Client: An aspartate sits among the hydrophobic side chains of a helix in my target, a DNA-packaging protein from Bacillota. What does an antibody Fv need to fit that site?

Target: MDQLLQKIKTSLRIKHDKLDDELLATIEAALIDLKLGGIHKLDVDDALIYRAIQLYCKASYGMAGEASDKYQASYDMLKVSLALAGDYNGYT

Starting Fv: VH: EVQLVQSGAEVKKPGESLKISCKGSGYNFKGYHIGWVRQMPGKGLEWMGIINPRNSYTRYSPSFQGQVTISADKSITTAYLQWSSLKASDTAMYYCARVHWSFTMDLAYWGQGTLVTVSS VL: DIVMTQTPLSSPVTLGQPASISCRSSQSLVDFNGNNFLSWLQQRPGQPPRLLIYKASNRASGVPDRFSGSGAGTDFTLKISRVEAEDVGVYYCMQSDEVPLTFGGGTKVEIK

Co-folded model of the target and the binder:
């Protein structure tokens, strides 16, 4: 989790600790949202799980305006794709 | 201080509609999922469903799917549970609860409960 | 659905003595990261439930250290090292590994 937090902070270009609690809460909310969406393989070291978390966080804490909407849309598309993938949804 | 304050007790007749509320304060409301739990008189706990207030994505227990509606209005930091047509078997205590801050759907902060009584 | 089986149904205890509550799940609650998604709730008479333990063994904020959780996989235990009068109530285990979330039937702790 600490390593994940630092990777997300780097991605958001945040170099201080003042948002750590809110960012951790956002990361955790993304994982819950994925689980509720039917995604079983919630391995934070998986590249696509990381990408989904990153998009969720960027929609909240990234560049304002049009970029936020694009990140949310990208998250929504990836979430649907992961939920349909056998490697992620627990159906093989 | 995290607080969830629920609407007051309700006495209803079968067939009536009802919407009860859960107002959150002391935290970033849209940042945490809210769950609803039923406790029938003298019985244990039953998970009804959960909502992400950020995007209104909702998941229901199969036992409650199509029986209730869970919603949220993040502009007034309030979650809702509603019935379109109450049954006598809906008589119970209903709790809202917020998830824990660490990755889990465990319900860490609970409202005081709303007693719903449905009788003819 | 994951079935949670909780024993005993009732645990009368002398003040200052230990209490132990067992919870078994119908399938493993371990996730890909090694976490056991088992929690314990306390419900005092006339009050809403209160989270005591999450992820099998972590005490929630403000929970006294006389409460401890242990176990993994399918078998979990809540222990109260020295029961106090304020510990009277019903204790529930809950799994949060998969939807729907499910609870044990409850264990009533009371002073004899």
């Amino acid at each position: 989790m600490d390593q994940l937090l630092q990777k997300i902070k780097t991605s958001l270009r945040i170099k201080h600790d003042k948002l750590d609690d809110e960012l951790l809460a956002t990361i955790e909310a993304a994982l819950i949202d994925l689980k509720l969406g039917g995604i079983h393989k919630l391995d934070v070291d998986d590249a696509l799980i990381y990408r989904a978390i990153q998009l969720y966080c960027k929609a909240s804490y990234g560049m304002a305006g049009e970029a936020s909407d694009k990140y949310q849309a990208s998250y929504d598309m990836l979430k649907v794709s992961l939920a349909l993938a056998g490697d992620y949804n627990g159906y093989t | 201080e995290v607080q969830l304050v629920q609407s007051g007790a309700e006495v209803k007749k079968p067939g009536e509609s009802l919407k009860i509320s859960c107002k959150g304060s002391g935290y970033n409301f849209k940042g945490y999922h809210i769950g609803w739990v039923r406790q029938m008189p003298g019985k244990g706990l039953e998970w009804m469903g959960i909502i992400n207030p950020r995007n209104s994505y909702t998941r229901y227990s199969p036992s409650f799917q199509g029986q209730v509606t869970i919603s949220a209005d993040k502009s007034i930091t309030t979650a809702y549970l509603q019935w379109s047509s109450l049954k006598a078997s809906d008589t119970a205590m209903y709790y809202c609860a917020r998830v824990h801050w660490s990755f889990t759907m465990d319900l860490a902060y609970w409202g005081q409960g709303t007693l719903v009584t449905v009788s003819s | 659905d994951i079935v949670m089986t909780q024993t005993p149904l009732s645990s009368p205890v002398t003040l200052g003595q230990p209490a132990s509550i067992s919870c078994r799940s119908s399938q493993s609650l371990v996730d890909f990261n090694g976490n056991n998604f088992l929690s314990w709730l306390q419900q005092r008479p006339g009050q809403p439930p209160r989270l005591l333990i999450y992820k099998a063994s972590n005490r929630a904020s403000g929970v006294p250290d006389r409460f401890s959780g242990s176990g993994a996989g399918t078998d979990f235990t809540l222990k109260i090292s020295r029961v106090e009068a304020e510990d009277v109530g019903v204790y529930y285990c809950m799994q949060s590994d998969e939807v729907p979330l499910t609870f044990g039937g409850g264990t009533k702790v009371e002073i004899k």

Consultant: That is D33, near I32, K35 and L36. Target residues have no prefix, while H: and L: mark the antibody's heavy and light chains, each numbered sequentially. All structures and binding outcomes here are computer predictions, not measurements. Each trial is compared with the reference, the best design up to that point.

Client: What happens in trial 1, with H:N52K and H:F103K?

Consultant: The pair is predicted to destabilize the complex greatly. In the reference, H:N52 in CDR-H2 hydrogen-bonds to D33 and Y56, while H:F103 in CDR-H3 rests against E28, L31 and I32. The variant has no reliable pose, and neither lysine can be blamed alone.

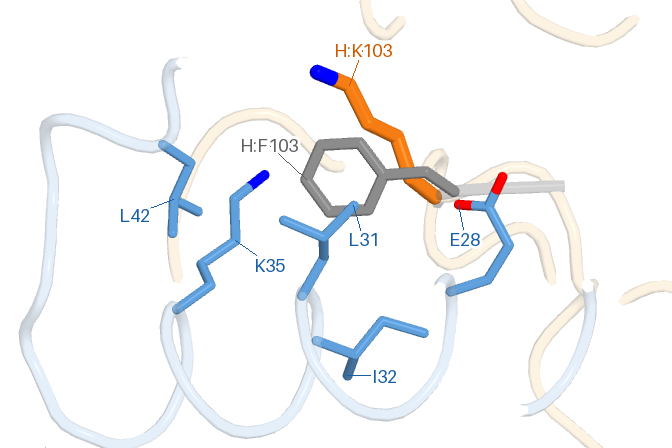
H:F103K overlaid on the earlier pose near E28, L31 and I32, with the old side chain gray, the new one orange and target residues blue. Each close-up shows one of several predicted models, with close polar atoms joined by dashes; the text follows the consensus of the predictions, so the two can differ.

Client: And H:R54E in trial 2?

Consultant: Computed binding goes down sharply. This CDR-H2 arginine lies against Y56 and hydrogen-bonds to its backbone, and to S60 and Q72. The glutamate cannot be placed with confidence, but it lacks those donor groups and may be unwelcome on an already acidic surface.

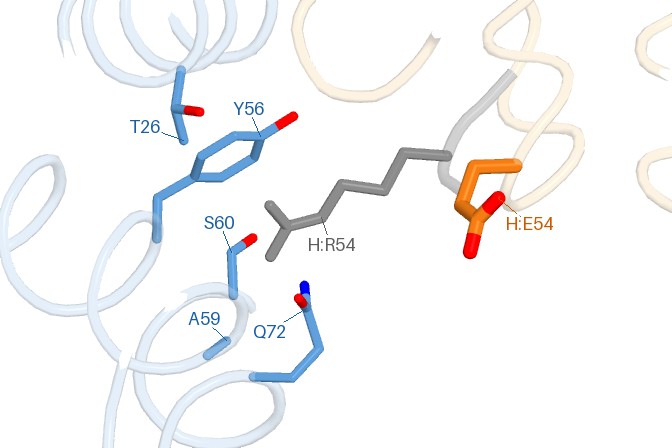
H:R54E overlaid on the earlier pose beside Y56, S60 and Q72.

Client: Trial 3 combines H:R54Y and H:M105Y. How does it fare?

Consultant: It is a far poorer predicted binder. Besides the arginine, it replaces a CDR-H3 methionine nestled against I32, K35 and L36. A rigid ring might fit badly there, but with paired mutations and no dependable pose, the cause stays open.

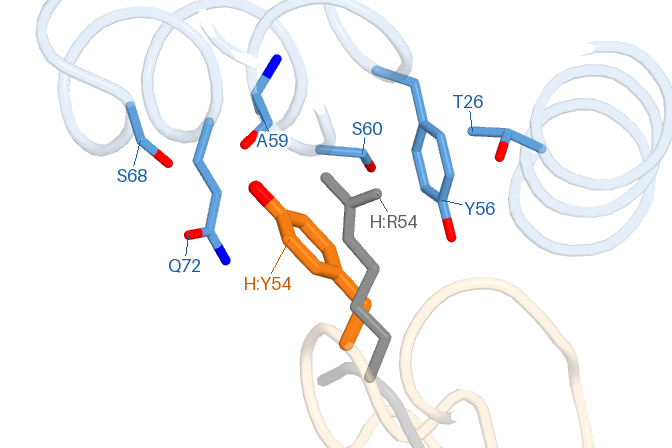
H:R54Y with Y56, A59, S60 and Q72.

Client: What about trial 4, H:G31N with H:W101G?

Consultant: That is a large predicted gain, and it becomes the reference. In CDR-H1, glycine only grazes A25 and A29, whereas asparagine hydrogen-bonds to E22 and sits against A25. Position H:101 in CDR-H3 hardly reaches E28 with either residue. Elsewhere, H:N28 meets E22, L:F32 leaves H40, and H:F103 trades its backbone bond to E28 for contact with M1 and I27. The new hydrogen bond, a less crowded loop or both could be responsible.

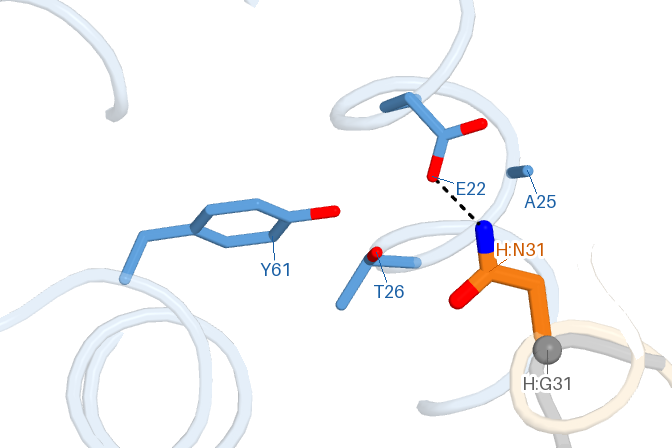
H:G31N with E22, A25 and T26.

Client: Does H:N31D change anything in trial 5?

Consultant: Computed binding is about level, so the reference stays. Aspartate gives up the bond to E22 and puts a like charge beside it, and H:N28, H:R54 and H:F103 also lose contacts. That tolerance suggests the H:N31 bond to E22 is not essential.

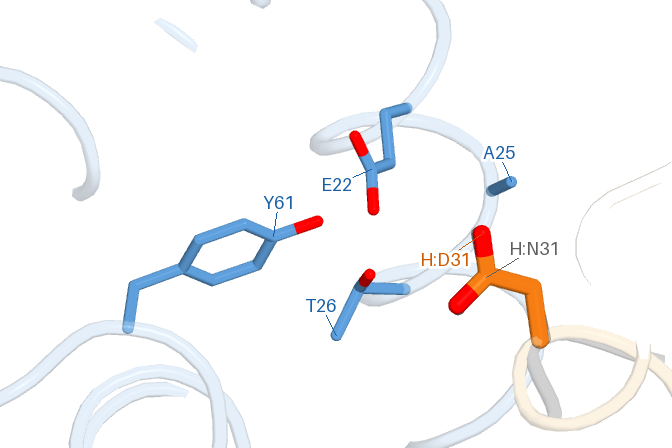
H:N31D with E22, A25 and T26.

Client: And trial 6, L:V99I?

Consultant: Predicted binding is essentially unchanged, and valine is kept. Either residue in this CDR-L3 position merely brushes L36. H:F103 also slips away from M1, I27 and E28 at no evident cost.

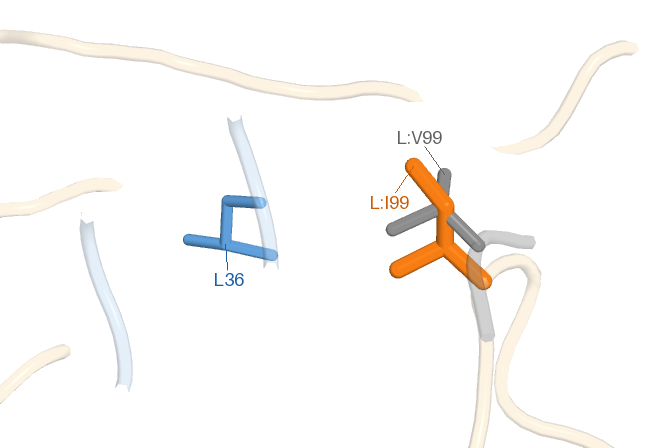
L:V99I beside the target's L36.

Client: Trial 7 pairs H:M105E with L:F37Y. What follows?

Consultant: A large predicted loss. The methionine's packing on I32, K35 and L36 disappears, and neither new side chain holds a steady contact. L:V99 now meets K35 and L36, while H:N28 lets go of E22. Since L:F37 in CDR-L1 scarcely reaches K35 to begin with, replacing the hydrophobic methionine with a charge is the likelier cause, though it is not isolated.

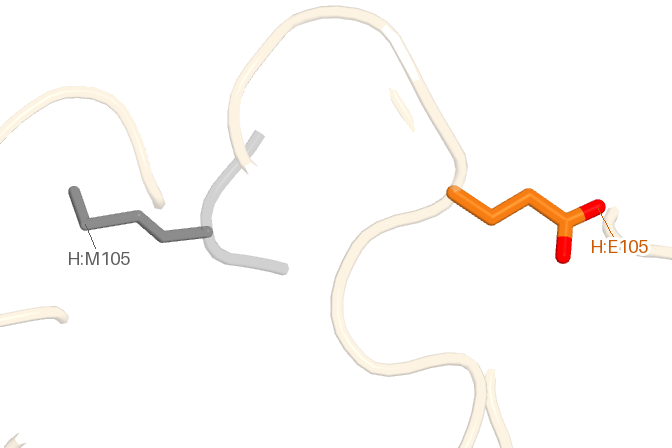
H:M105E with the old binder overlaid on the new pose and no target residue near enough to draw.

Client: What does H:N52L do in trial 8?

Consultant: It is expected to hurt badly, and no trustworthy pose emerges. Leucine is close to asparagine in size but cannot hydrogen-bond to D33 or Y56. As a lone mutation, it suggests that this spot needs polar chemistry as well as shape.

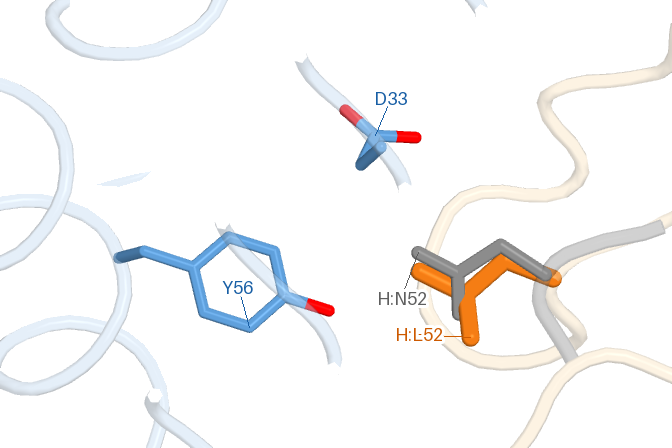
H:N52L with D33 and Y56.

Client: How about H:N31G and H:N52Y in trial 9?

Consultant: Computed binding falls steeply. The mutations remove the amides that bond to E22, D33 and Y56, and the resulting pose is uncertain. Tyrosine may be too bulky for H:52, though the return to glycine could contribute.

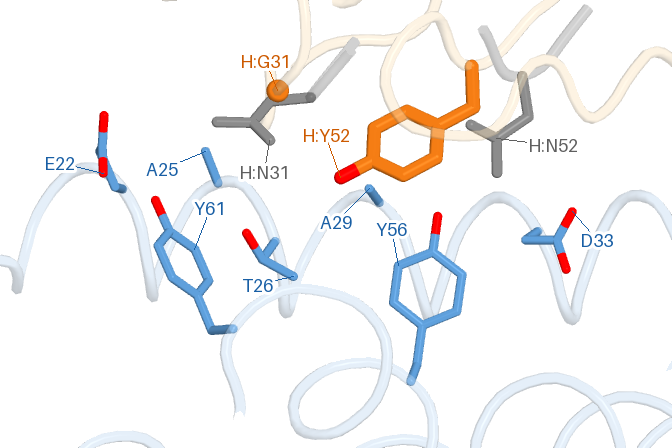
H:N52Y and H:N31G with E22, A25, D33 and Y56.

Client: Trial 10 is H:F103A alone. What is the result?

Consultant: It is predicted to stabilize the complex greatly, giving a new reference. Alanine keeps the contacts with E28 and L31 and gives up M1 and I27. Around K35, L:D97 gains a salt bridge and L:F37 packs in, while L:S96 loses its backbone bond. H:R54 switches a hydrogen bond from Q72 to T26. Removing the ring plausibly lets the neighboring loops settle more comfortably.

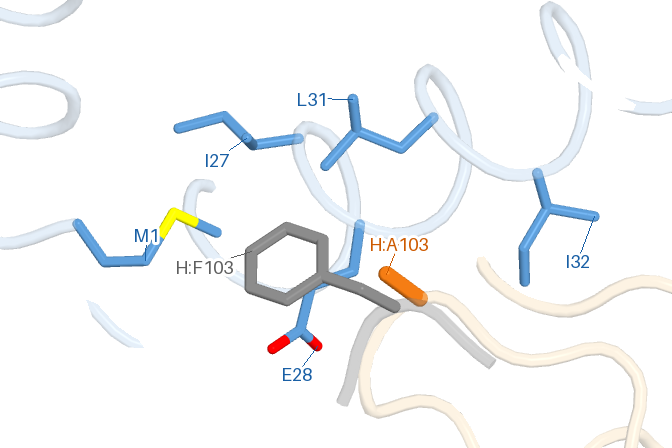
H:F103A with M1, I27, E28 and L31.

Client: And trial 11, H:R54F with L:D31E?

Consultant: This is a better predicted binder, and both mutations carry forward. Phenylalanine gives up the arginine's bonds to T26 and S60 and lies across Y56, A59 and S60, while H:K30 now hydrogen-bonds to S60. L:E31 just reaches K35, where the aspartate has no stable contact. The ring's packing may explain the gain, but the mutations are not separated. It also hints that trial 3 suffers from something other than an aromatic ring at H:54.

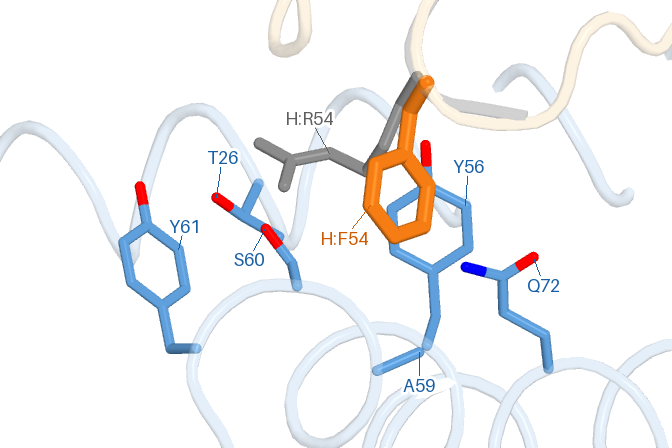
H:R54F with T26, Y56, A59 and S60.

Client: What comes of H:G101N in trial 12?

Consultant: A predicted loss, so glycine stays. Both residues only skim E28, and H:V99 even gains contact with I32, so the contacts do not explain it. Perhaps the loop benefits from glycine's small size or backbone freedom.

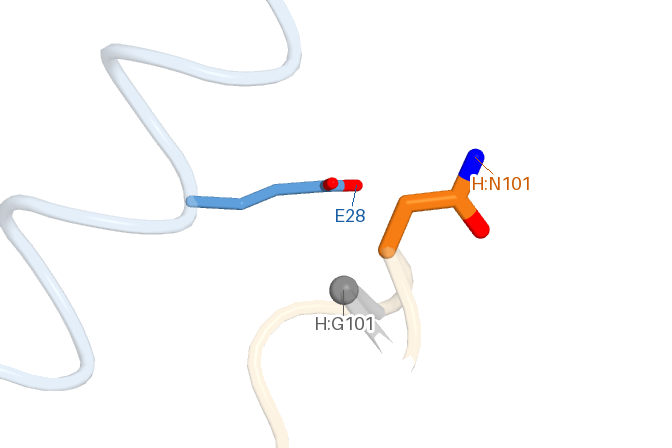
H:G101N near E28.

Client: Trial 13 brings H:H33E and H:G101K. How do they do?

Consultant: They are predicted to destabilize the complex severely. The CDR-H1 histidine covers A29, I32 and D33. Glutamate keeps only the I32 packing and sets a negative charge near D33, which probably repels it. The lysine hardly meets E28, but trial 12 suggests that losing glycine has its own cost. H:K30 also loses its bond to the S60 backbone.

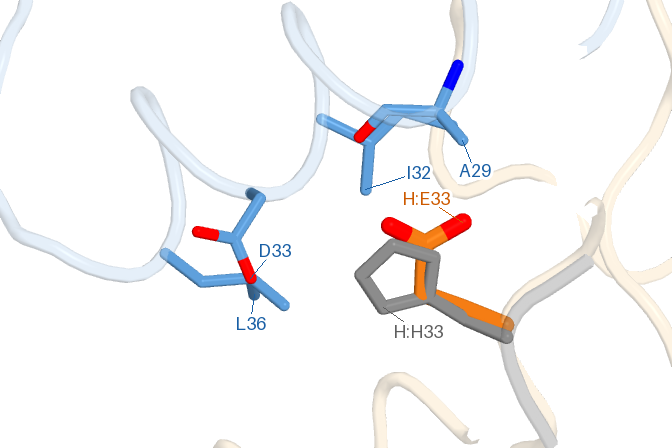
H:H33E with A29, I32 and D33.

Client: What about H:Y57F with L:F37L in trial 14?

Consultant: Computed binding holds about steady, and the reference is retained. In CDR-H2, phenylalanine loses the tyrosine's hydrogen bond to the L36 backbone but still covers L36 and G37. Leucine largely withdraws from K35. Both the hydroxyl and the light-chain ring appear dispensable.

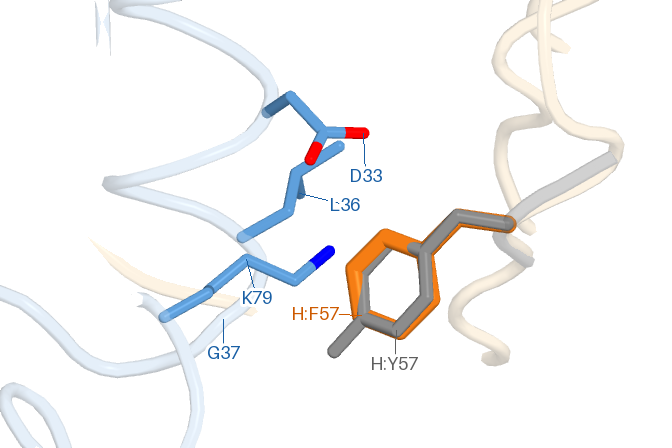
H:Y57F with L36 and G37.

Client: And H:F54I with H:Y57D in trial 15?

Consultant: That makes a much poorer predicted binder. Isoleucine keeps Y56 and S60 but misses A59. Aspartate abandons L36 and G37 and, although it forms a salt bridge with K79, lies close to the like-charged D33. The bonds from H:N55 to D33 and from H:K30 to S60 also vanish. The salt bridge apparently cannot offset the repulsion and lost contacts.

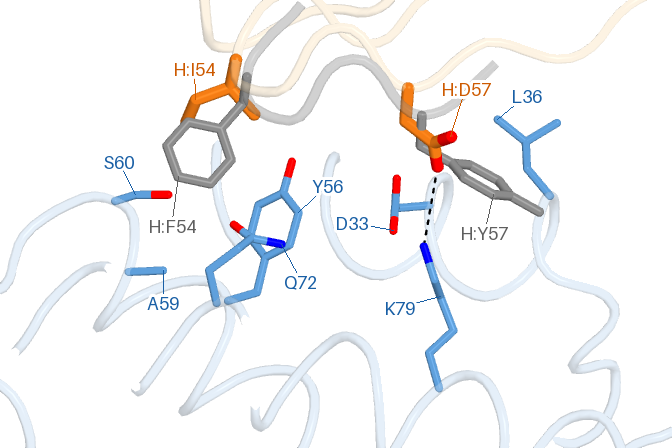
H:Y57D and H:F54I with D33, L36, Y56, S60 and K79.

Client: How does H:R59F compare in trial 16?

Consultant: It is expected to hurt. Both side chains lean on L36 from CDR-H2, but only arginine hydrogen-bonds to its backbone. H:N31 also loses its bond to E22, and H:Y57 its contact with G37. The arginine's bond may matter more than the one made by H:Y57.

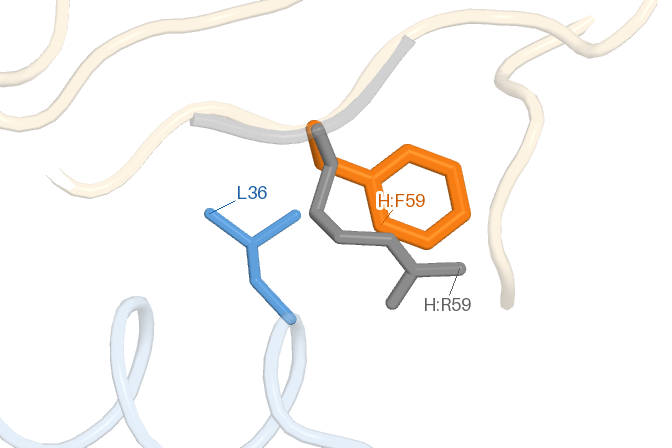
H:R59F beside the target's L36.

Client: What do H:N55E and L:N33F do in trial 17?

Consultant: Computed binding goes down a long way. In CDR-H2, H:N55 hydrogen-bonds to D33, whereas glutamate reaches Q72 and Y75 but faces the negative charges of D33 and D76. In CDR-L1, phenylalanine swaps a bond to the L42 backbone for contact with V44, and L:F37 comes off K35. Repulsion is a plausible cause, though either mutation could contribute.

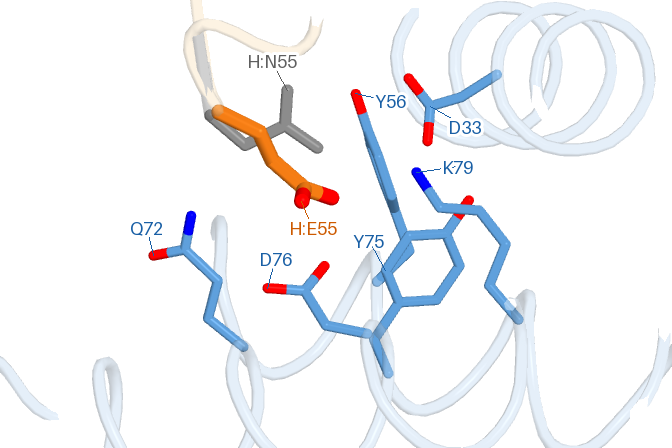
H:N55E with D33, Q72, Y75 and D76.

Client: Which design ranks highest overall?

Consultant: The reference from trial 11, a far better predicted binder than the start, with a confidently modelled interface. It carries H:G31N, H:R54F, H:W101G, H:F103A and L:D31E.

Its sequence is: VH: EVQLVQSGAEVKKPGESLKISCKGSGYNFKNYHIGWVRQMPGKGLEWMGIINPFNSYTRYSPSFQGQVTISADKSITTAYLQWSSLKASDTAMYYCARVHGSATMDLAYWGQGTLVTVSS VL: DIVMTQTPLSSPVTLGQPASISCRSSQSLVEFNGNNFLSWLQQRPGQPPRLLIYKASNRASGVPDRFSGSGAGTDFTLKISRVEAEDVGVYYCMQSDEVPLTFGGGTKVEIK

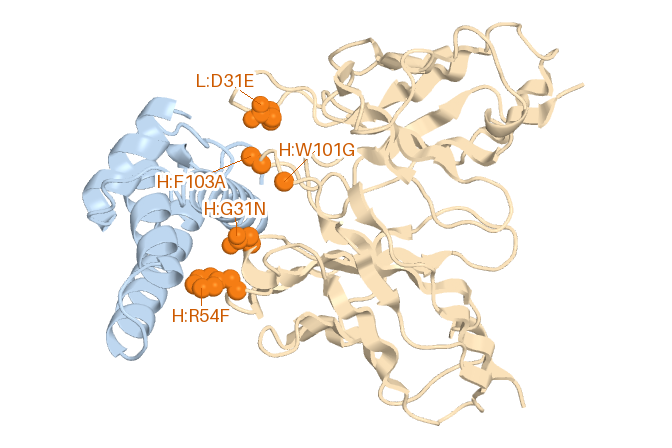
The whole final complex, with the target pale blue, the binder pale orange and side chains that differ from the start as orange spheres.

Client: So what does this target want from a binder?

Consultant: The predictions favor neutral hydrogen-bonding partners for D33, most clearly H:N52 and probably H:N55, with H:H33 packed alongside. Around that polar center they favor hydrophobic cover: H:M105 on I32, K35 and L36, phenylalanine at H:54 against Y56 and A59, and an aromatic ring at H:57 over L36 and G37. H:R59 supplies a hydrogen bond to the L36 backbone, while the light chain meets K35 through L:D97 and the L42 backbone through L:N33.

In CDR-H3 they favor small residues, glycine at H:101 and alanine at H:103, even though a larger side chain can touch more of the target. They disfavor acidic residues at H:54 and, on the evidence of paired mutations, at H:105 and near D33 at H:33, H:55 and H:57. Positions H:31 and L:99 tolerate conservative changes, with no predicted gain.